How does a protein grip a surface made of exposed strand backbone, a few greasy side chains and a rim of polar and charged ones? Backbone needs hydrogen-bond partners, hydrocarbon needs covering, and charges need water or an opposite charge. That is the problem posed by our target, a bacterial cupin domain-containing protein, and our binder is a nanobody.

Here is the target: MSFENKYEVTSFNADINEFKVQAIFNDSYSKEIQILMPKGSMMQEHSAPAPIIVQVLKGEIDFIIDNKANNLKEFDCIRVKANIAHSLIAKDNSIIRLSLFKNDTFSRVCSVKIKQ

And here is the starting nanobody: QVQLVESGGGLVQAGGSLRLACIASGRTSSINAMAWFRQAPGKEREFVAAILWRSGSPYYGESVKGRFTISRDNAKNTVYLQMNRLKPEDTAVYFCAALRPFYGNLLKESSYDFWGQGTQVTVSS

Structure prediction before any mutation:
Amino acid sequence: MSFENKYEVTSFNADINEFKVQAIFNDSYSKEIQILMPKGSMMQEHSAPAPIIVQVLKGEIDFIIDNKANNLKEFDCIRVKANIAHSLIAKDNSIIRLSLFKNDTFSRVCSVKIKQ
Amino acid sequence: QVQLVESGGGLVQAGGSLRLACIASGRTSSINAMAWFRQAPGKEREFVAAILWRSGSPYYGESVKGRFTISRDNAKNTVYLQMNRLKPEDTAVYFCAALRPFYGNLLKESSYDFWGQGTQVTVSS
């Protein structure tokens, strides 16, 4: 999306029917991504080329680094350095906000294997 | 490549306990999670519990939460299901399953690559 107006109003709220990755803001100013994770869904181990911030807006997930599950509940946030491998599993239907930095891209997130 | 063998099933009275075991053999290094599913006659397989192999994190179906405990013994490549306060509706064939790729949905049988032959659990009133 091109950010040509003075401001944009939107919401990360959504129905959680299937696994979905959606860019909410995706331009030179910011890259903010919504991830919808139905209970039990998993994201394969992957890493980002730049730091990321992951926040649980609804639900509960396990954020897994070095085989350690970091349990994140609603409002909880984890910040991860570049090139640190991680995987995710939803313990409940979850809405996740993912912030990308620097030259990281929405398309990289879409390439993470998530077969249902 | 991976064989799963269940044991520990049987007949038990309502309110009783059973412990199921599932031993994995073969190319077990690729397993990322193991789970128990159950199937009552005429019904589809139902998710019971899963455990992530390396972290040990457990996941439970709503009908068994608080009553069943899944655990693992990495040295023996074995997963256990401790079933407490058993009810007649827990009567089913219990299947052990293993998931190789860490993607898909832990609750869905279609995500699991390997299956045991099952062990019968019967809970009488």

Every structure and outcome here comes from prediction, with no measurement of binding behind it. Residues are numbered sequentially along each chain, without an antibody numbering scheme. Each step mutates the template, meaning the best design so far, and is compared with it. Mutated residues are always the binder's, and the residues they touch are the target's.

## Step 1: Position 111

We begin in CDR3, with threonine in place of Ser111, which grazes the target's Gln116. The mutation is computed to be neutral, so the template stays. Threonine brushes Met42 instead, and trading one marginal contact for another apparently matters little.

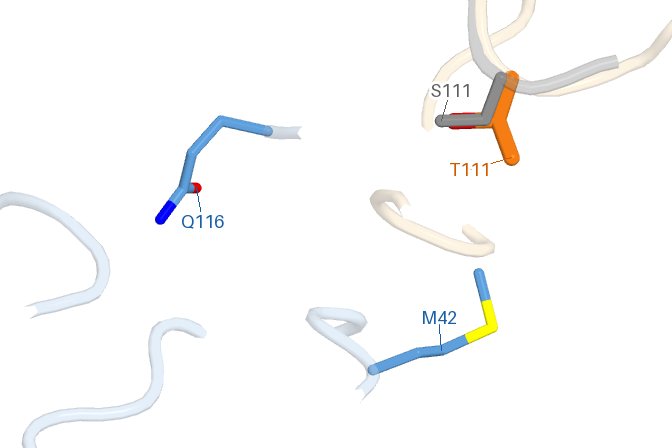
Threonine in place of Ser111 near target Met42 and Gln116, with the old side chain gray, the new one orange and target residues blue. The close-ups each come from a single predicted structure, whose polar contacts are dashed; the text follows the consensus of the predictions, so the two can differ.

## Step 2: Position 52

Now phenylalanine goes in place of Leu52, a CDR2 residue lightly touching the target's Ile64. This is computed to be unfavorable. No reliable binding arrangement emerges; perhaps the rigid ring fits poorly where leucine sits.

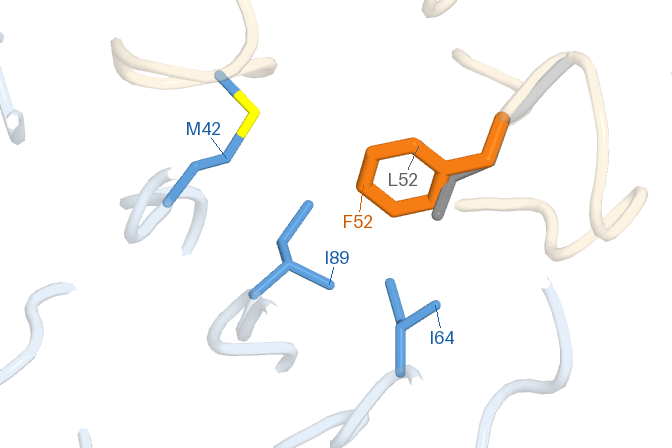
Phenylalanine in place of Leu52, overlaid on the earlier pose, with target Met42, Ile64 and Ile89.

## Step 3: Positions 58, 99, 104 and 105

Here we have histidine in place of Pro58 in CDR2 and, in CDR3, threonine in place of Leu99, leucine in place of Gly104 and histidine in place of Asn105. Pro58 grazes the target's Lys91, and Leu99 its Met42. Gly104 makes backbone-to-backbone hydrogen bonds with Met42 and Lys115, while Asn105 bonds to Lys39's backbone and lies against Gly40 and Ser41.

The set is computed to be unfavorable, and the complex becomes uncertain. Disturbed backbone pairing is plausible, though we cannot single out one mutation.

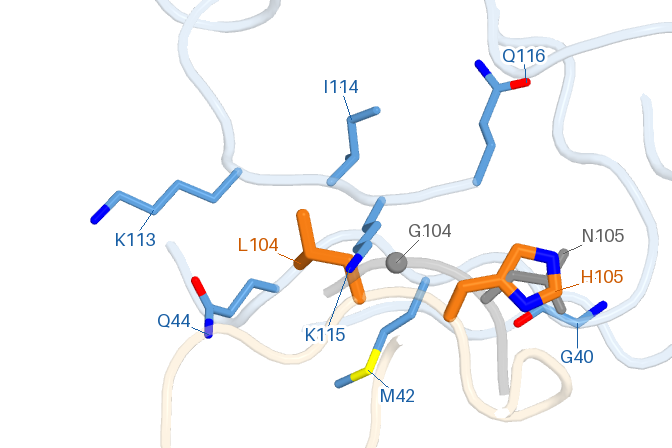
Leucine in place of Gly104 and histidine in place of Asn105, with target Gly40, Met42, Gln44 and Lys113 through Gln116.

## Step 4: Position 55

Consider alanine in place of Ser55, which just reaches the target's Asn67 from CDR2. Losing this hydroxyl is computed to be strongly favorable, and the variant becomes our template. Alanine makes the same faint contact, so the contacts do not explain the gain. It may suit the loop's conformation better.

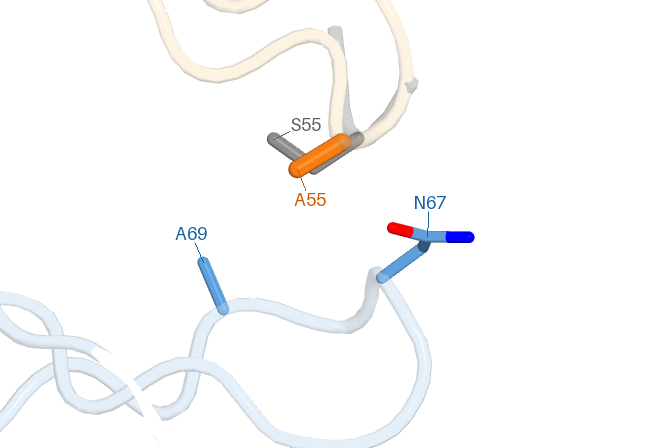
Alanine in place of Ser55, with target Asn67 and Ala69.

## Step 5: Position 54

Next door, we put lysine in place of Arg54, which rests against the target's Asn67. The computed effect is negligible, and arginine stays. Lysine rests on the same residue, suggesting that either long, positive side chain serves.

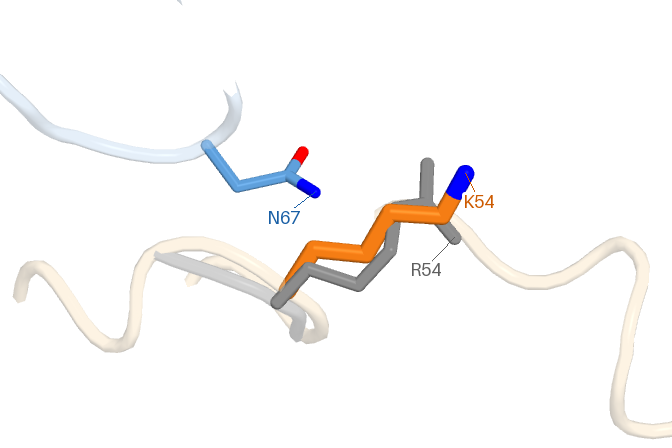
Lysine in place of Arg54, beside target Asn67.

## Step 6: Position 102

What about tyrosine in place of Phe102? This CDR3 residue covers the target's Met42, Ile64 and Ser87, and its backbone pairs with Gln44.

The added hydroxyl is computed to be unfavorable. Tyrosine keeps only Ser87. The binder's Pro58 gains a backbone hydrogen bond to Lys91, but its Gly104 loses the bond to Lys115 and its Leu107 leaves Gly40. A polar tip probably sits badly on this largely hydrophobic patch.

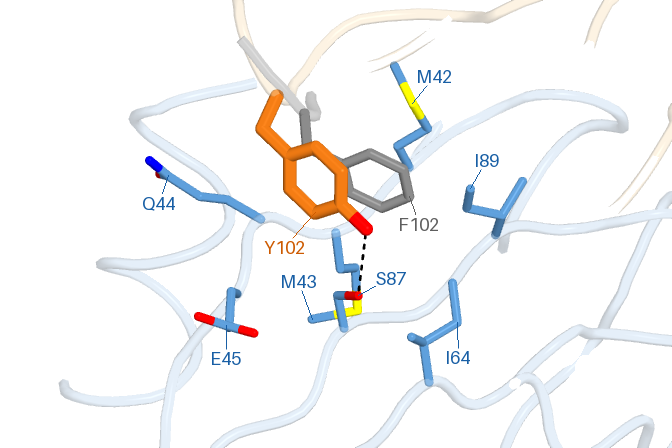
Tyrosine in place of Phe102, with target Met42 through Glu45, Ile64, Ser87 and Ile89.

## Step 7: Position 106

Further along CDR3 comes arginine in place of Leu106, which pairs its backbone with the target's Gly40 and nestles against Gly40, Met42 and Ile89. The result is computed to be strongly unfavorable, with no dependable placement of the binder. Burying a charge against methionine and isoleucine is the likely cost.

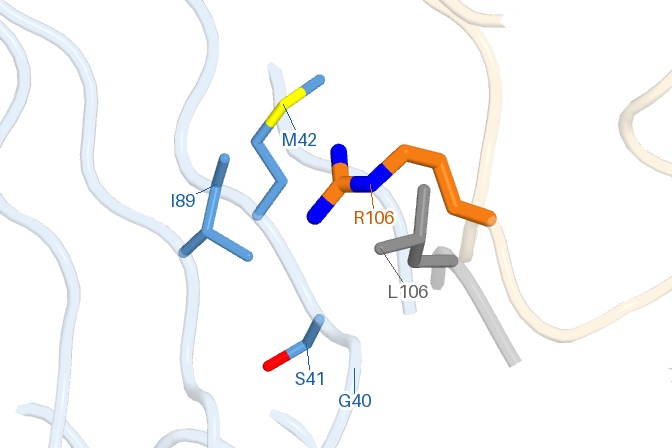
Arginine in place of Leu106, with target Gly40, Ser41, Met42 and Ile89.

## Step 8: Position 104

Now take alanine in place of Gly104, whose backbone bonds to the target's Met42 and Lys115. One methyl group is computed to be highly unfavorable, and again the binding geometry is unresolved. There may be no room for a side chain, or the loop may need angles that only glycine adopts easily. This could also account for step 3.

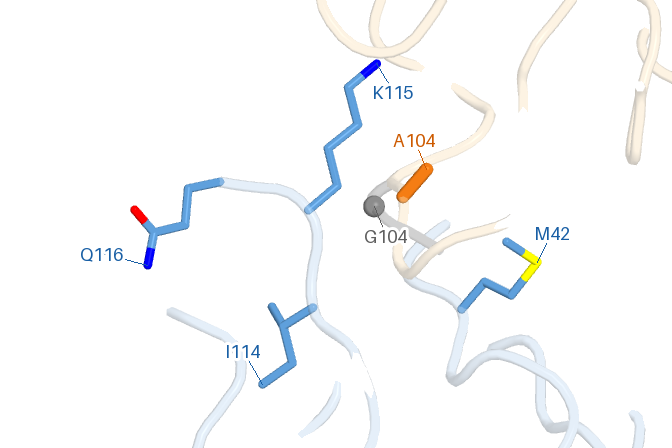
Alanine in place of Gly104, with target Met42, Ile114, Lys115 and Gln116.

## Step 9: Position 103

We try isoleucine in place of Tyr103, the CDR3 residue lying against the target's Gln44, Lys113, Ile114 and Lys115. It is computed to be favorable, and we carry it forward.

Isoleucine keeps all four contacts and adds Gln116. The binder's Gly104 switches its backbone bond from Lys115 to Ile114, and its Leu52 settles onto Ile64. A compact, branched side chain seems to let the target's tail fit more closely.

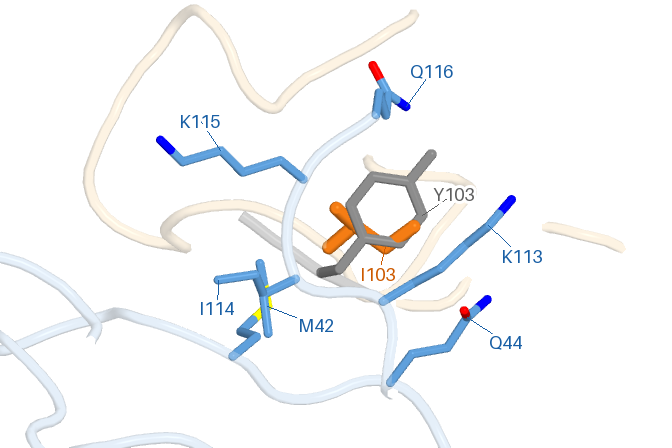
Isoleucine in place of Tyr103, with target Met42, Gln44 and Lys113 through Gln116.

## Step 10: Position 100

Glutamate in place of Arg100 reverses a CDR3 charge that has no consistent partner on the target. This is computed to make essentially no difference, and the template stands. Glutamate finds no partner either, which likely explains the indifference.

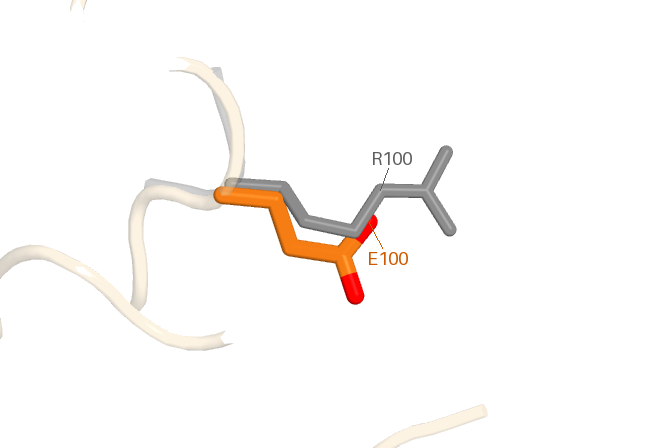
Glutamate in place of Arg100, with no target residue near enough to show.

## Step 11: Positions 54, 57, 59 and 103

CDR2 takes isoleucine in place of Arg54, proline in place of Ser57 and asparagine in place of Tyr59, while CDR3 takes leucine in place of Ile103. Arg54 meets the target's Asn67, and Ser57 skims Asp62 and Ala69. Tyr59 hydrogen-bonds to Asp62 and covers Ile89 and Lys91; Ile103 holds Gln44 and the tail.

Together they are computed to be very unfavorable, leaving no trustworthy model of the complex. Losing the tyrosine ring or stiffening the loop could be responsible, but neither is tested alone.

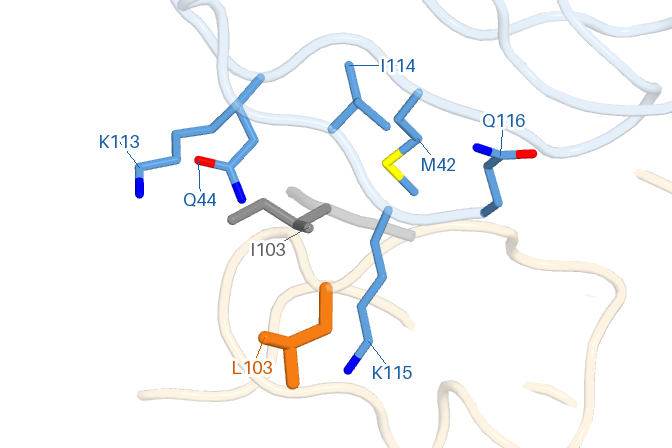
Leucine in place of Ile103, with target Met42, Gln44 and Lys113 through Gln116.

## Step 12: Position 57

Here is threonine in place of Ser57, at the fringe of the target's Asp62 and Ala69. The change is computed to be strongly unfavorable. Threonine makes the same light contacts, while the binder's Leu52 moves from Ile64 to Ile89. That hints at CDR2 repacking, but hardly explains so large an effect.

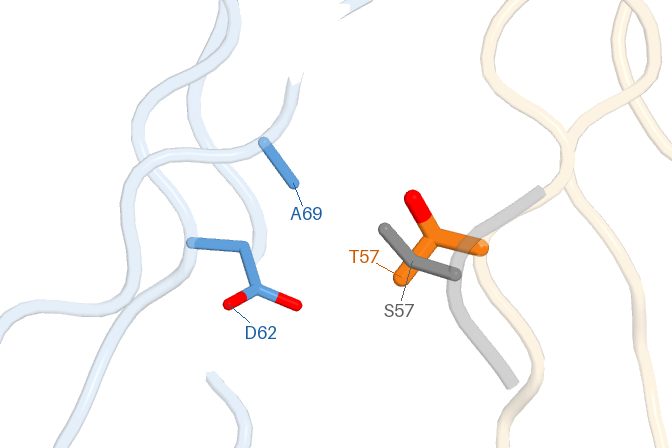
Threonine in place of Ser57, with target Asp62 and Ala69.

## Step 13: Positions 54, 102, 106 and 107

We combine lysine in place of Arg54, leucine in place of Phe102, methionine in place of Leu106 and tyrosine in place of Leu107. On the target, Arg54 touches Asn67, and Phe102 spans Met42, Ile64, Ser87 and Ile89. Leu106 bonds to Gly40 and covers Met42 and Ile89, and Leu107 leans on Lys39 and Gly40.

Overall, this is computed to be neutral, so none is adopted. Leu102 keeps only Met42, while the other three preserve their predecessors' contacts. The binder's Leu52 gains Ile89 and its Leu99 loses Met42. Gains and losses may cancel.

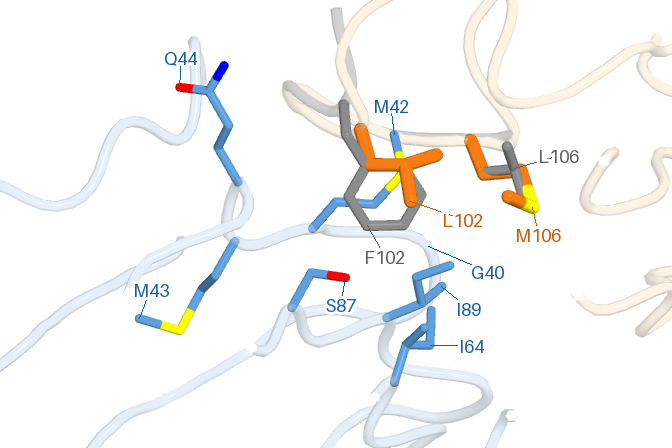
Leucine in place of Phe102 and methionine in place of Leu106, with target residues including Gly40, Met42, Ile64 and Ile89.

## Step 14: Positions 33, 54, 101 and 106

Lysine in place of Arg54 and methionine in place of Leu106 return, joined by methionine in place of Ala33 in CDR1 and lysine in place of Pro101 in CDR3. Arg54 and Leu106 start with the contacts just described. Ala33 has no regular partner, and Pro101 grazes the target's Gln116.

This combination is computed to be favorable, and all four enter the template. Met33 just reaches Ile89, Lys101 brushes Gln44, Lys54 stays on Asn67 and Met106 adds packing against Gly40. The binder's Tyr59 now also presses on Asp62, and its Phe102 pairs with Gln44's backbone. Fuller packing may be the reason, though no one mutation can claim it.

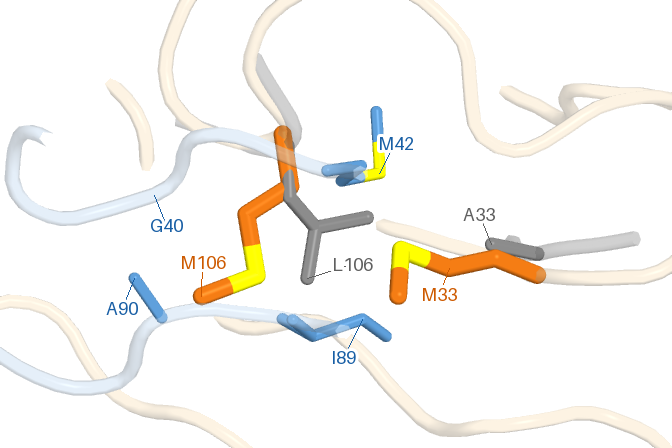
Methionines in place of Leu106 and Ala33, with target Gly40, Met42, Ile89 and Ala90.

## Step 15: Positions 54, 57, 59 and 106

Next we have glycine in place of Lys54, alanine in place of Ser57, phenylalanine in place of Tyr59 and tryptophan in place of Met106. Lys54 rests on the target's Asn67, and Ser57 skims Asp62 and Ala69. Tyr59 bonds to Asp62 and covers it, Ile89 and Lys91; Met106 engages Gly40, Met42 and Ile89.

The net effect is computed to be unfavorable. Trp106 adds Lys91 and a hydrogen bond to Ala90's backbone, and the binder's Ala55 gains a backbone bond with Asn67. But Phe59 loses Asp62, Gly54 scarcely reaches Asn67, and the binder's Asn105 leaves Ser41. Those losses may outweigh the gains.

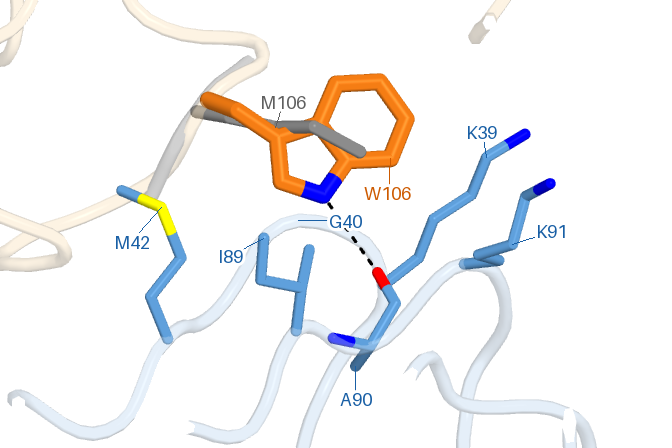
Tryptophan in place of Met106, with target Lys39, Gly40, Met42 and Ile89 through Lys91.

## Step 16: Positions 54, 55, 103 and 106

Three starting residues come back: arginine in place of Lys54, serine in place of Ala55 and leucine in place of Met106. With them comes phenylalanine in place of Ile103. Lys54 touches the target's Asn67, Ala55 now lies on Lys68, Met106 covers Gly40, Met42 and Ile89, and Ile103 holds Gln44 and the tail.

These are computed to be unfavorable as a group. CDR2 gains hydrogen bonds to Asn67, Asp62 and Lys91, yet Ser55 loses Lys68, Leu106 loses Ile89 and Phe103 loses Gln44 and Gln116. The bond from the binder's Gly104 to Ile114 also goes. Extra polar contacts apparently cannot replace close fit.

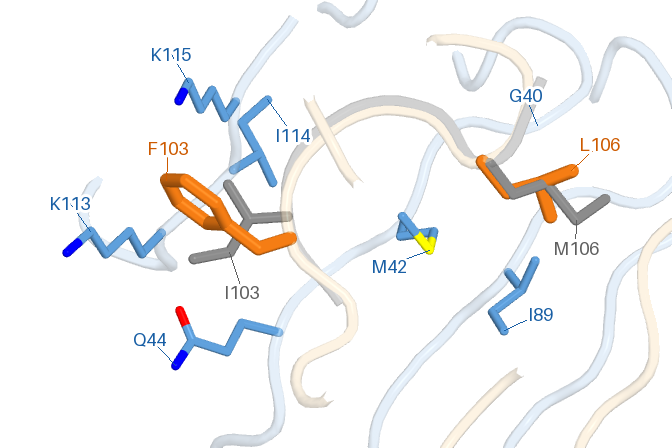
Phenylalanine in place of Ile103 and leucine in place of Met106, with target Gly40, Met42, Gln44, Ile89 and Lys113 through Lys115.

## Step 17: Positions 52, 55, 57 and 59

Within CDR2, we put phenylalanine in place of Leu52, proline in place of Ala55, tyrosine in place of Ser57 and leucine in place of Tyr59. Leu52 covers the target's Ile64 and Ile89, Ala55 meets Lys68, Ser57 skims Asp62 and Ala69, and Tyr59 engages Asp62, Ile89 and Lys91.

The remodeled loop is computed to be markedly unfavorable. Phe52 adds Met42, Pro55 bonds to Asn67, Tyr57 bonds to Asp62, and Leu59 keeps only Ile89. The whole binder shifts: its Phe102 leaves Met42, and its framework Glu62 loses a salt bridge with Lys39. The new rings may push it out of register.

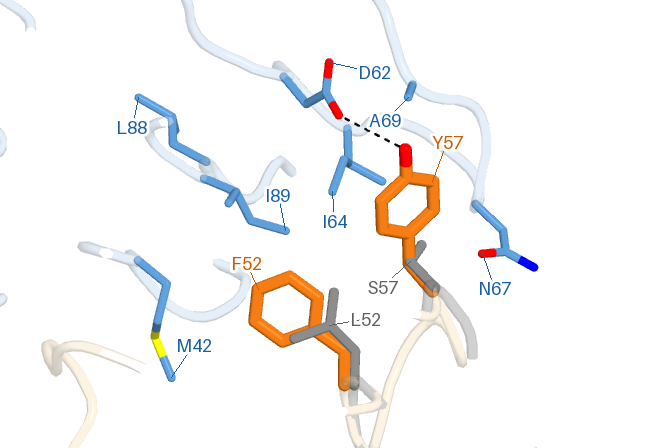
Phenylalanine in place of Leu52 and tyrosine in place of Ser57, with the old binder overlaid on the new pose and target residues including Met42, Asp62, Ile64 and Ile89.

## Step 18: Position 57

We revisit threonine in place of Ser57, which still skims the target's Asp62 and Ala69. On this template it is computed to be neutral, and serine stays. The light contacts persist, with no repacking elsewhere. The contrast with step 12 suggests that the effect depends on the surrounding residues.

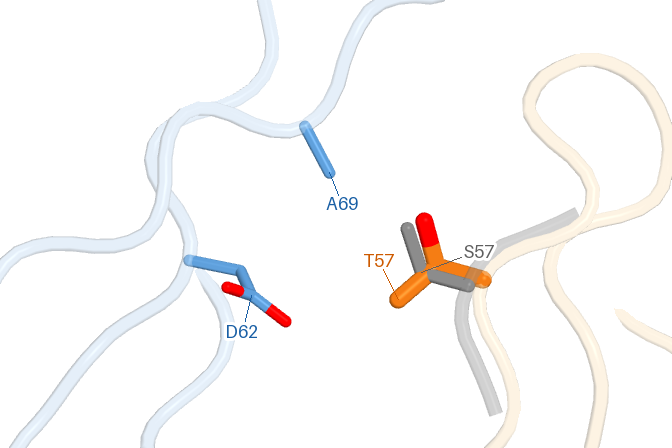
Threonine in place of Ser57 on the current template, with target Asp62 and Ala69.

The best design is therefore the template from step 14, carrying Met33, Lys54, Ala55, Lys101, Ile103 and Met106. It is computed to be far more favorable than the start, with a confidently predicted interface.

Its sequence is: QVQLVESGGGLVQAGGSLRLACIASGRTSSINMMAWFRQAPGKEREFVAAILWKAGSPYYGESVKGRFTISRDNAKNTVYLQMNRLKPEDTAVYFCAALRKFIGNMLKESSYDFWGQGTQVTVSS

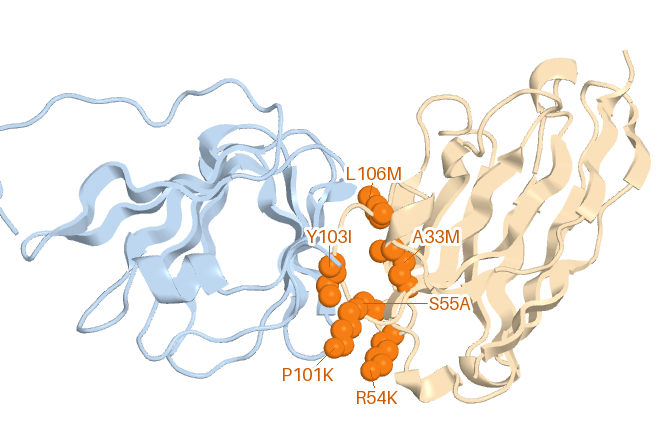
The final complex, with the target pale blue, the binder pale orange and side chains that differ from the start as orange spheres.

So what does this target want? The predictions favor a CDR3 whose backbone pairs with the target's Gly40, Met42, Gln44 and Ile114, with glycine at binder position 104. Around that glycine, they favor phenylalanine at 102 and methionine or leucine at 106 over the target's Met42, Ile64 and Ile89 patch, and isoleucine at 103 against its tail.

In CDR2, they favor leucine at 52, alanine at 55, lysine or arginine at 54 and a small residue at 57, most safely serine. The best design also keeps Tyr59 bonded to the target's Asp62, and Asn105 and Glu62 holding the target's Lys39, though none of these is tested alone. Binder positions 100 and 111 tolerate the changes tried.

What the predictions discourage is a side chain at 104, a charge at 106, a polar tip at 102 and added bulk at 52.